Student: The target is an AMP-dependent synthetase/ligase domain-containing protein from Desulfobacterales.

Target sequence: MNISDIIKRHVRNTPDKTAVIFGERRITYAQLDALINRTADGLLKTGLKRGDVLSLFLPSIPELIISYLGTARAGITVNVVNAMLREQEVVYILKDCQSRAIIVDKARRPIIEAVKPELKSLEMVMVHNDAENKSYASLESILDQGSEDFKPVGTKGSDVCHLMYTSGTPFRGRQAFKTAFAG

Starting minibinder: GVRLDLDLPPEVDEAIRALARIRPLELNIGATLQTIEVMLERWERGEPATLDNAREAYDRFSR

Structure prediction before any mutation:
């Protein structure tokens, strides 16, 4: 099962019901599904594909949900980086998973800039919510280029759907890489 | 924080709702999403979804 599929019944039956609440923001199931499709399609248009790792280095905002579910719907391996981590931990994680791309917010952008020279696999940096961004792609442009009518490609049992990092015993997933992280 | 209202299998949904009573899930959406995914994978393998299992996973992801 693709994790992005767990909203499909609500999208069909209660499209106008609120799915995500953040401060004054309300996102309905229909809006969330459309954002997930646009993200998935937009990510594939950048050249990311099945087997690539996309890391998410974002605070707890709706765009983390949208990017997580959109990456999953695109069939790209998703890796969530704990928003509180600093350069040392971030370098370790991104090297270990060989992340090809990362979505990062304005506040965390300096951490990625500091570590990027050490990360040979990291080809794409996409920045969210930074009006002064002239150097990188943006999450906003990914959403603007992506179609709401995206038709997901099925996943195979051999696909790696997610990678997770913890301080402790690795979790087993559908062929997920698991690394103990000591802080 | 962020609230995410998803259609989860009843056993998983019950465990996540119970976890929400003892952890601030809306303040750490990354750990919450990872916990949900682990619980769904375990449930698909026939493992029970419990508060204790959800809490253990969440605490590891939220450190």
């Amino acid at each position: 099962m693709n994790i992005s599929d767990i909203i499909k019944r609500h999208v069909r039956n209660t499209p106008d019901k609120t799915a995500v609440i953040f401060g004054e923001r309300r996102i309905t199931y229909a809006q969330l599904d459309a954002l997930i499709n646009r993200t998935a399609d937009g990510l594939l248009k950048t050249g990311l594909k099945r087997g690539d790792v996309l890391s998410l280095f974002l605070p707890s905002i709706p765009e983390l949900i949208i990017s997580y579910l959109g990456t999953a719907r695109a069939g790209i391996t998703v890796n969530v980086v704990n928003a509180m981590l600093r350069e040392q931990e971030v370098v370790y994680i991104l090297k270990d998973c060989q992340s090809r791309a990362i979505i990062v917010d304005k506040a965390r952008r300096p951490i990625i800039e500091a570590v990027k020279p050490e990360l040979k696999s990291l080809e794409m940096v996409m920045v969210h919510n930074d009006a002064e961004n002239k150097s990188y792609a943006s999450l906003e442009s990914i959403l603007d280029q992506g179609s709401e009518d995206f038709k997901p490609v099925g996943t195979k049992g051999s696909d790696v759907c997610h990678l997770m990092y913890t301080s402790g015993t690795p979790f087993r997933g559908r062929q997920a890489f698991k690394t103990a992280f000591a802080g | 924080g962020v609230r995410l209202d998803l259609d989860l299998p009843p056993e998983v949904d019950e465990a996540i709702r119970a976890l929400a009573r003892i952890r601030p899930l809306e303040l750490n959406i990354g750990a919450t999403l990872q916990t949900i995914e682990v619980m769904l994978e375990r449930w698909e393998r026939g493992e029970p979804a419990t508060l204790d299992n959800a809490r253990e996973a969440y605490d590891r992801f939220s450190r």

All structures and effects on binding here are computed predictions, not measurements.

Is the binder double mutation L33K and E41K harmful or helpful?

Tutor: Very harmful, the prediction says. Both positions lie in the binder's second helix, where L33 rests against target I65 and Y68, while E41 only grazes target H162. The variant has no reliable placement on the target. Putting a charged lysine against a hydrophobic patch is a likely cause, although this step cannot separate the two mutations.

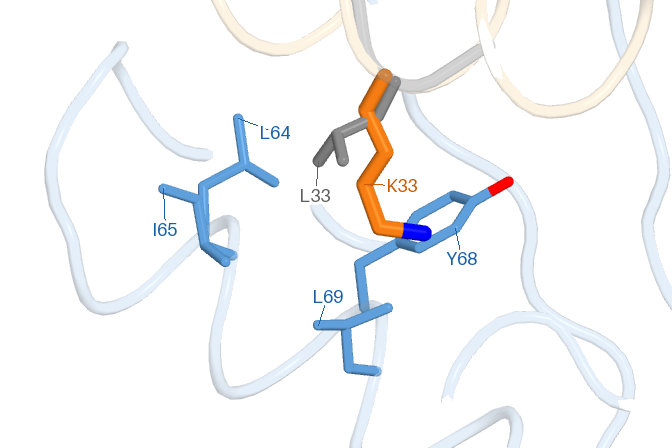
L33K is overlaid on the parent pose near target L64, I65 and Y68, with the old side chain gray, the new one orange and target residues blue. Each close-up shows one of several predicted models, with close polar atoms joined by dashes; some don't hold up in repeat predictions, and the text doesn't count them.

Student: Evaluate E37K with E44Q: better binder, worse binder, or equivalent?

Tutor: A worse binder, as modelled. In the second helix, binder E37 hydrogen-bonds to target Y68 and H162. Lysine loses both bonds and lies against target M1 and I3, while binder position 44 brushes target M1 either way. The binder shifts, and its L27 and I29 lose their backbone hydrogen bonds to target S60. Replacing an acceptor with a positive donor at 37 may be what unsettles it.

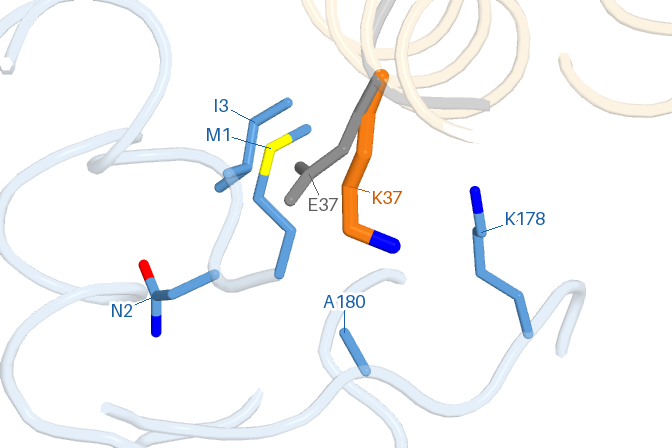
E37K appears near target M1, N2 and I3, with the parent overlaid on the new pose.

Student: Is the variant with D5E and L27D an improvement over the parent sequence?

Tutor: Yes, a predicted improvement, and both mutations are carried forward. In the binder's first strand, position 5 keeps its backbone hydrogen bond to target Y29 and adds a backbone-to-backbone bond with target A19. Binder loop position 27 keeps its backbone bond to target S60. Better strand pairing could explain the gain, but neither mutation is tested alone.

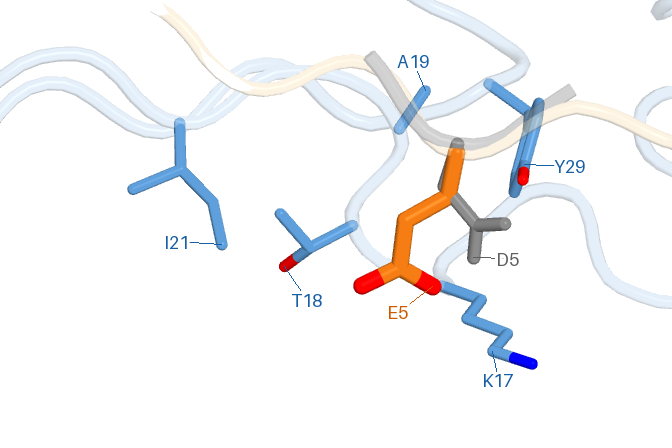
D5E is shown with target A19, I21 and Y29.

Student: Choose one label for E41N with F61M: beneficial, detrimental, or neutral.

Tutor: Detrimental, by prediction. In the current parent sequence, E41 hydrogen-bonds to target H162 and touches target T179 and F181. The shorter asparagine loses that bond and hardly reaches the surface. In the binder's third helix, methionine at 61 touches target M164, as phenylalanine does. The clearer contact loss is at 41, though either mutation could contribute.

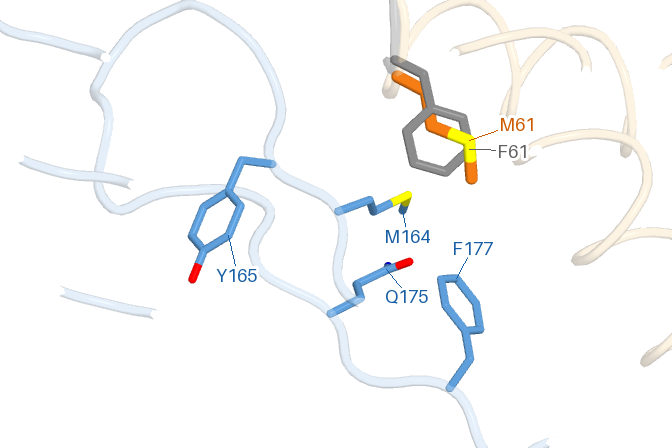
F61M is shown with target M164, Y165 and F177.

Student: Does binding survive D7E intact?

Tutor: Yes, and it is predicted to improve, so D7E joins the parent sequence. This binder loop residue keeps its salt bridge with target R9 and its contact with target H10, but loses a backbone bond with target I6. Nearby, binder E5 gains packing against target A19. Perhaps the longer side chain preserves the charge pair while letting the backbone settle differently.

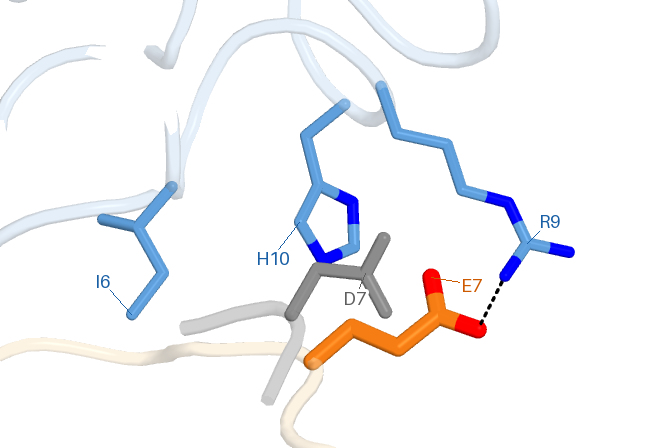
D7E is shown with target I6, R9 and H10.

Student: Is binding better after V2T and L4Q, or not?

Tutor: Not. It's predicted to be far worse. Binder V2, just before the first strand, nestles among target F22, S60, I61, P62 and I65, and binder L4, in that strand, also meets target I65. With both made polar, no dependable bound structure emerges. This largely hydrophobic surface probably offers little to compensate for stripping water from a hydroxyl or an amide.

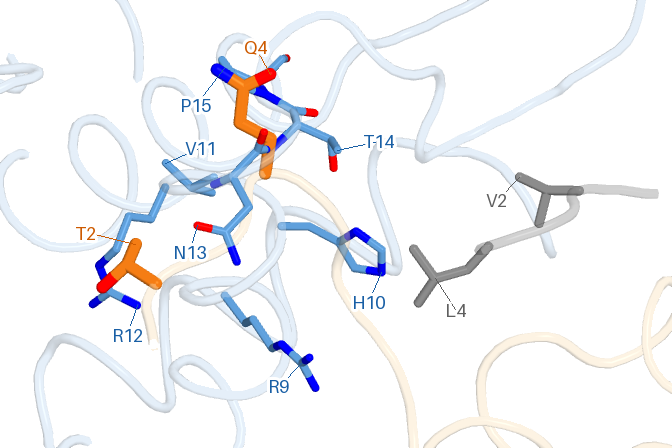
V2T and L4Q are overlaid on the parent pose, with target residues R9 through P15 drawn.

Student: Is G30S with R60Q harmful or helpful?

Tutor: Harmful, going by the prediction. Binder position 30, in the second helix, only skims target S60, L64 and V80 as either residue. In the third helix, glutamine at 60 keeps the contact with target T166 and adds target F171, while binder L8 loses touch with target I6. These small changes don't clearly explain the decline.

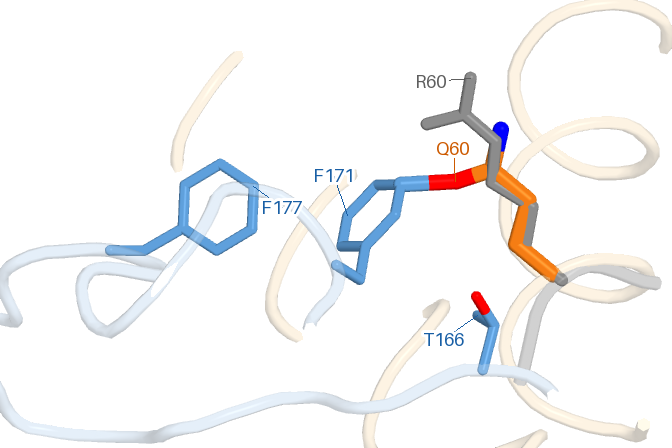
R60Q is shown with target T166, F171 and F177.

Student: Evaluate L6Y with F61W: better, worse, or equivalent?

Tutor: A worse predicted binder. Tyrosine at binder loop position 6 still leans on target I6. Tryptophan at 61 retains target M164 and T166 but loses target F177. The bulkier rings may fit less well, but this step doesn't show which is responsible.

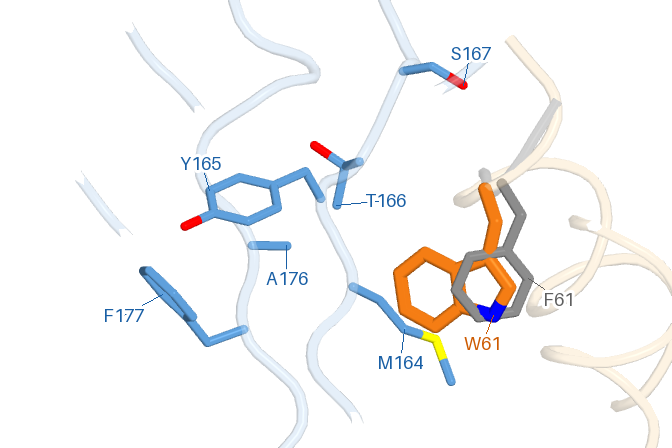
F61W is shown with target M164, T166 and F177.

Student: Do Q34H and E37N together improve on the parent sequence?

Tutor: No, they are a large predicted setback. In the second helix, histidine at 34 gains a hydrogen bond to target Y68 but leaves target V80. Asparagine at 37 keeps the bond to target H162, while losing the bond to target Y68 and contact with target M164. Binder L8 and V38 lose packing too. As with E37K, glutamate's reach and charge may be missed, though both steps include another mutation.

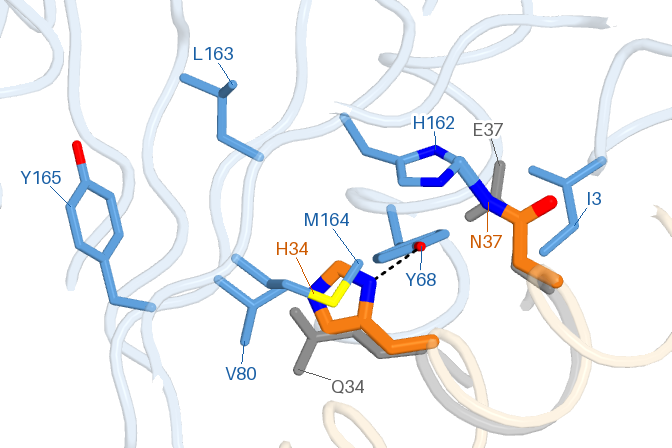
Q34H and E37N are shown with target Y68, V80, H162 and M164.

Student: Which label fits F61P: beneficial, detrimental, or neutral?

Tutor: Neutral, as computed, so the parent sequence stays. Proline gives up phenylalanine's packing against target M164, T166 and F177, and merely grazes target F181. The binder shifts, and its V38 and R60 also lose contacts. The contacts don't explain why this costs so little.

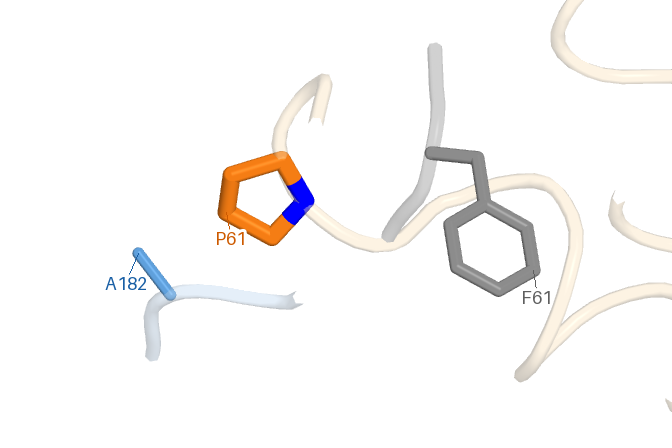
F61P appears with target A182, the parent being overlaid on the new pose.

Student: Does binding survive L4N intact?

Tutor: No, predicted binding weakens drastically. Binder L4 lies against target I65, and with asparagine there the binder cannot be placed with confidence. This single mutation supports the inference from V2T and L4Q that position 4 needs a hydrophobic side chain.

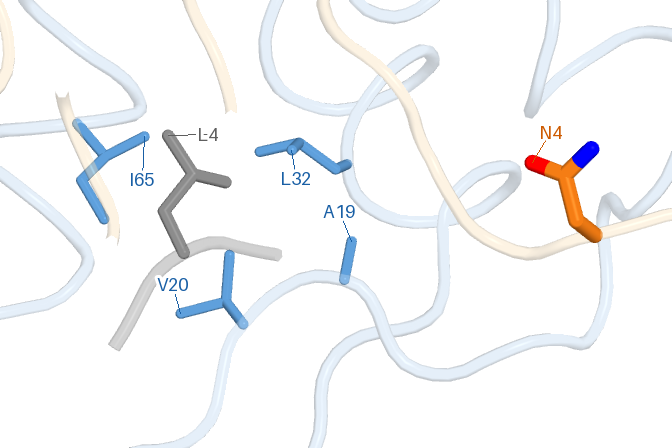
L4N is overlaid on the parent pose near target A19, V20, L32 and I65.

Student: Is binding better after I29K, or not?

Tutor: Not. It's far worse in the prediction. Binder I29, in the second helix, sits against target S60, L64 and I65, with a backbone hydrogen bond to that serine. Lysine makes no lasting contact, and the binder adopts a different pose. This nonpolar patch seems unable to accommodate a charge.

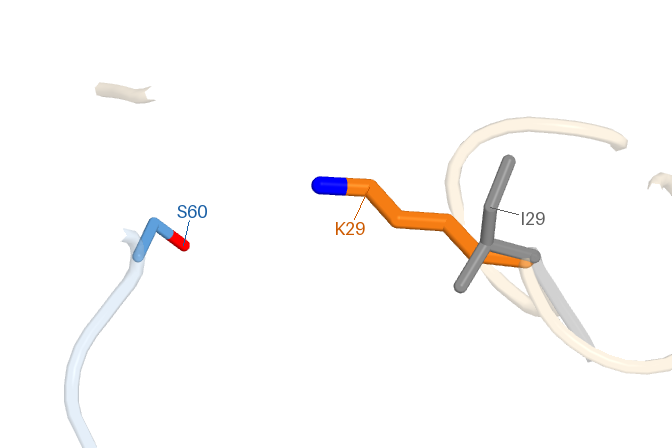
I29K appears with target S60, the parent being overlaid on the new pose.

Student: Is R63V harmful or helpful?

Tutor: Neither, according to the prediction, and it is not kept. The binder's last residue hydrogen-bonds to target N82 through its backbone, which valine can also do. Valine adds a contact with target S167, to no evident benefit.

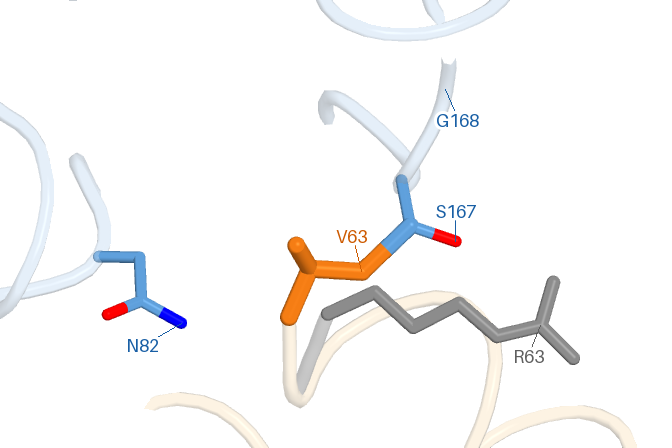
R63V is shown with target N82, S167 and G168.

Student: Evaluate R23Y with R60A: better binder, worse binder, or equivalent?

Tutor: A better binder, as modelled, and both mutations enter the parent sequence. Binder loop position 23 has no consistent target contact before or after, and alanine at 60 touches target T166 just as arginine does. Two positive charges disappear, but the contacts reveal neither why the pair helps nor which mutation matters.

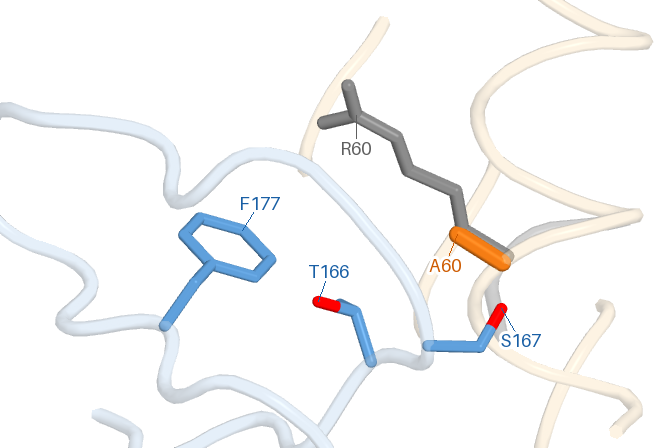
R60A is shown with target T166, S167 and F177.

Student: Is the variant with V2I and I29M an improvement over the parent sequence?

Tutor: No, its predicted binding is much poorer. Isoleucine at 2 keeps valine's contacts and adds target V20, while methionine at 29 loses target L64. Binder N28 loses its backbone bond to target S60, and binder E5 and Q34 lose some packing, although the third helix gains contact with target F171. Both replacements are hydrophobic, which suggests that shape also matters at one or both positions.

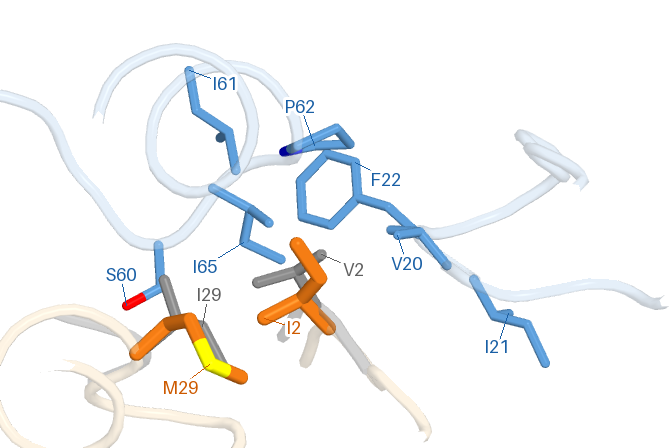
V2I and I29M are shown with target V20, F22, S60 and I65.

Student: Choose one label for F61Q: beneficial, detrimental, or neutral.

Tutor: Detrimental, in the prediction. Glutamine stays against target M164 but loses target F177, while binder Q34 gains a hydrogen bond to the backbone of target L163. Lost aromatic packing is a tempting explanation, but it is incomplete at best, because proline loses that packing without penalty in an earlier parent sequence.

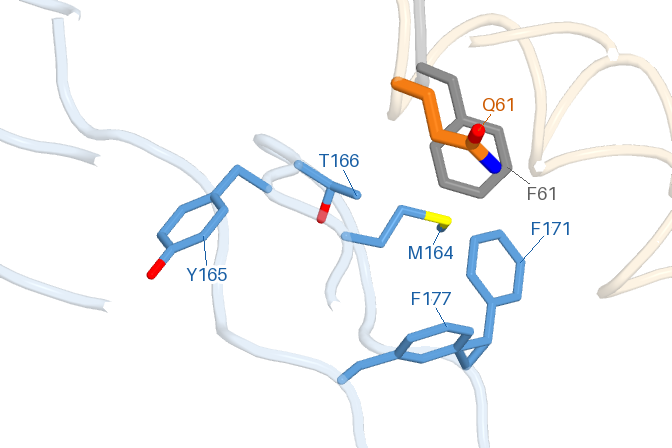
F61Q is shown with target M164, T166 and F177.

Student: Does binding survive L6Q intact?

Tutor: No, it is expected to weaken greatly. Binder L6 rests on target I6, whereas glutamine meets target I21 in a different binding pose. Leucine's nonpolar contact may help hold the loop in place. The earlier tyrosine preserves that contact, though its double mutant also fares worse.

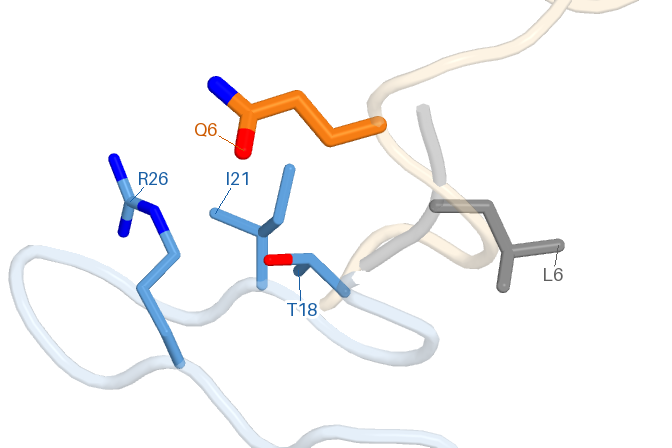
L6Q appears near target T18, I21 and R26, with the parent overlaid on the new pose.

Student: Is binding better after V38I, or not?

Tutor: Not better; it's predicted to be about unchanged, so valine stays. In the second helix, isoleucine keeps the contact with target F177 and adds target M164, while binder E7 loses its packing against target H10. There seems to be room for the extra methyl group, but little reward.

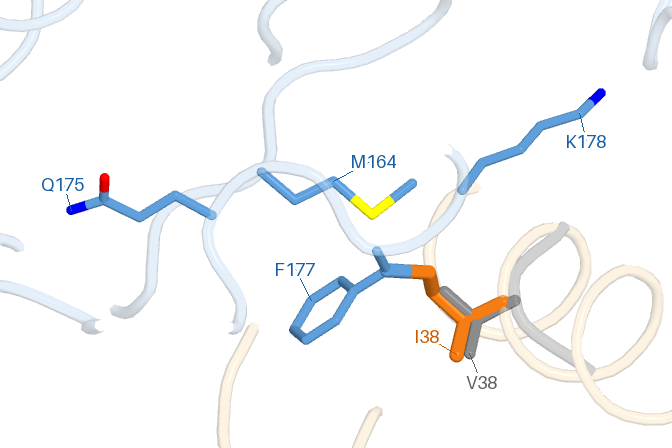
V38I is shown with target M164, Q175 and F177.

Student: Which design is best overall?

Tutor: The one carrying D5E, D7E, R23Y, L27D and R60A. It is predicted to bind far better than the start, with a confidently modelled interface.

Final sequence: GVRLELELPPEVDEAIRALARIYPLEDNIGATLQTIEVMLERWERGEPATLDNAREAYDAFSR

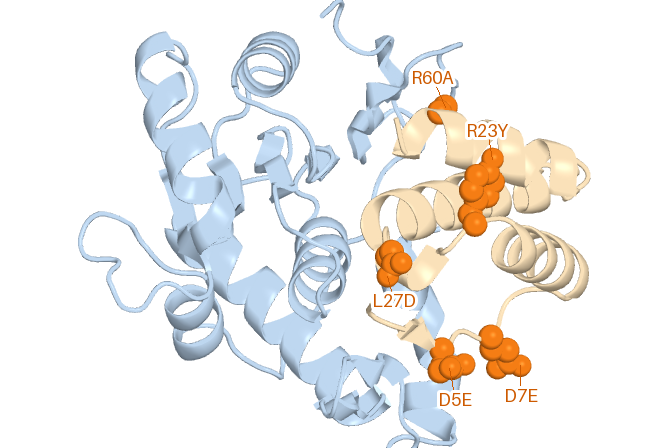
The final complex has the target in pale blue and the binder in pale orange, with side chains that differ from the start as orange spheres.

Student: What does this target want from a binder?

Tutor: The predictions favor hydrophobic side chains at binder V2, L4, I29 and L33, gathered around target I65, and at binder L6 against target I6. Single mutations support this at 4, 6 and 29, while the evidence at 2 and 33 comes from pairs.

Around that core, they favor glutamate at binder 7 beside target R9, and at binder 37, where it hydrogen-bonds to target Y68 and H162. Backbone bonds complete the arrangement, from binder R3 and E5 to target I21 and A19, and from binder positions 27 through 29 to target S60. Phenylalanine is a reasonable choice at binder 61, though apparently not essential, and positions 38 and 63 tolerate the replacements tried.

Above all, the predictions favor keeping charges and polar amides out of the hydrophobic core. They also argue for caution in replacing binder E37 or reshaping V2 and I29, even with other nonpolar residues.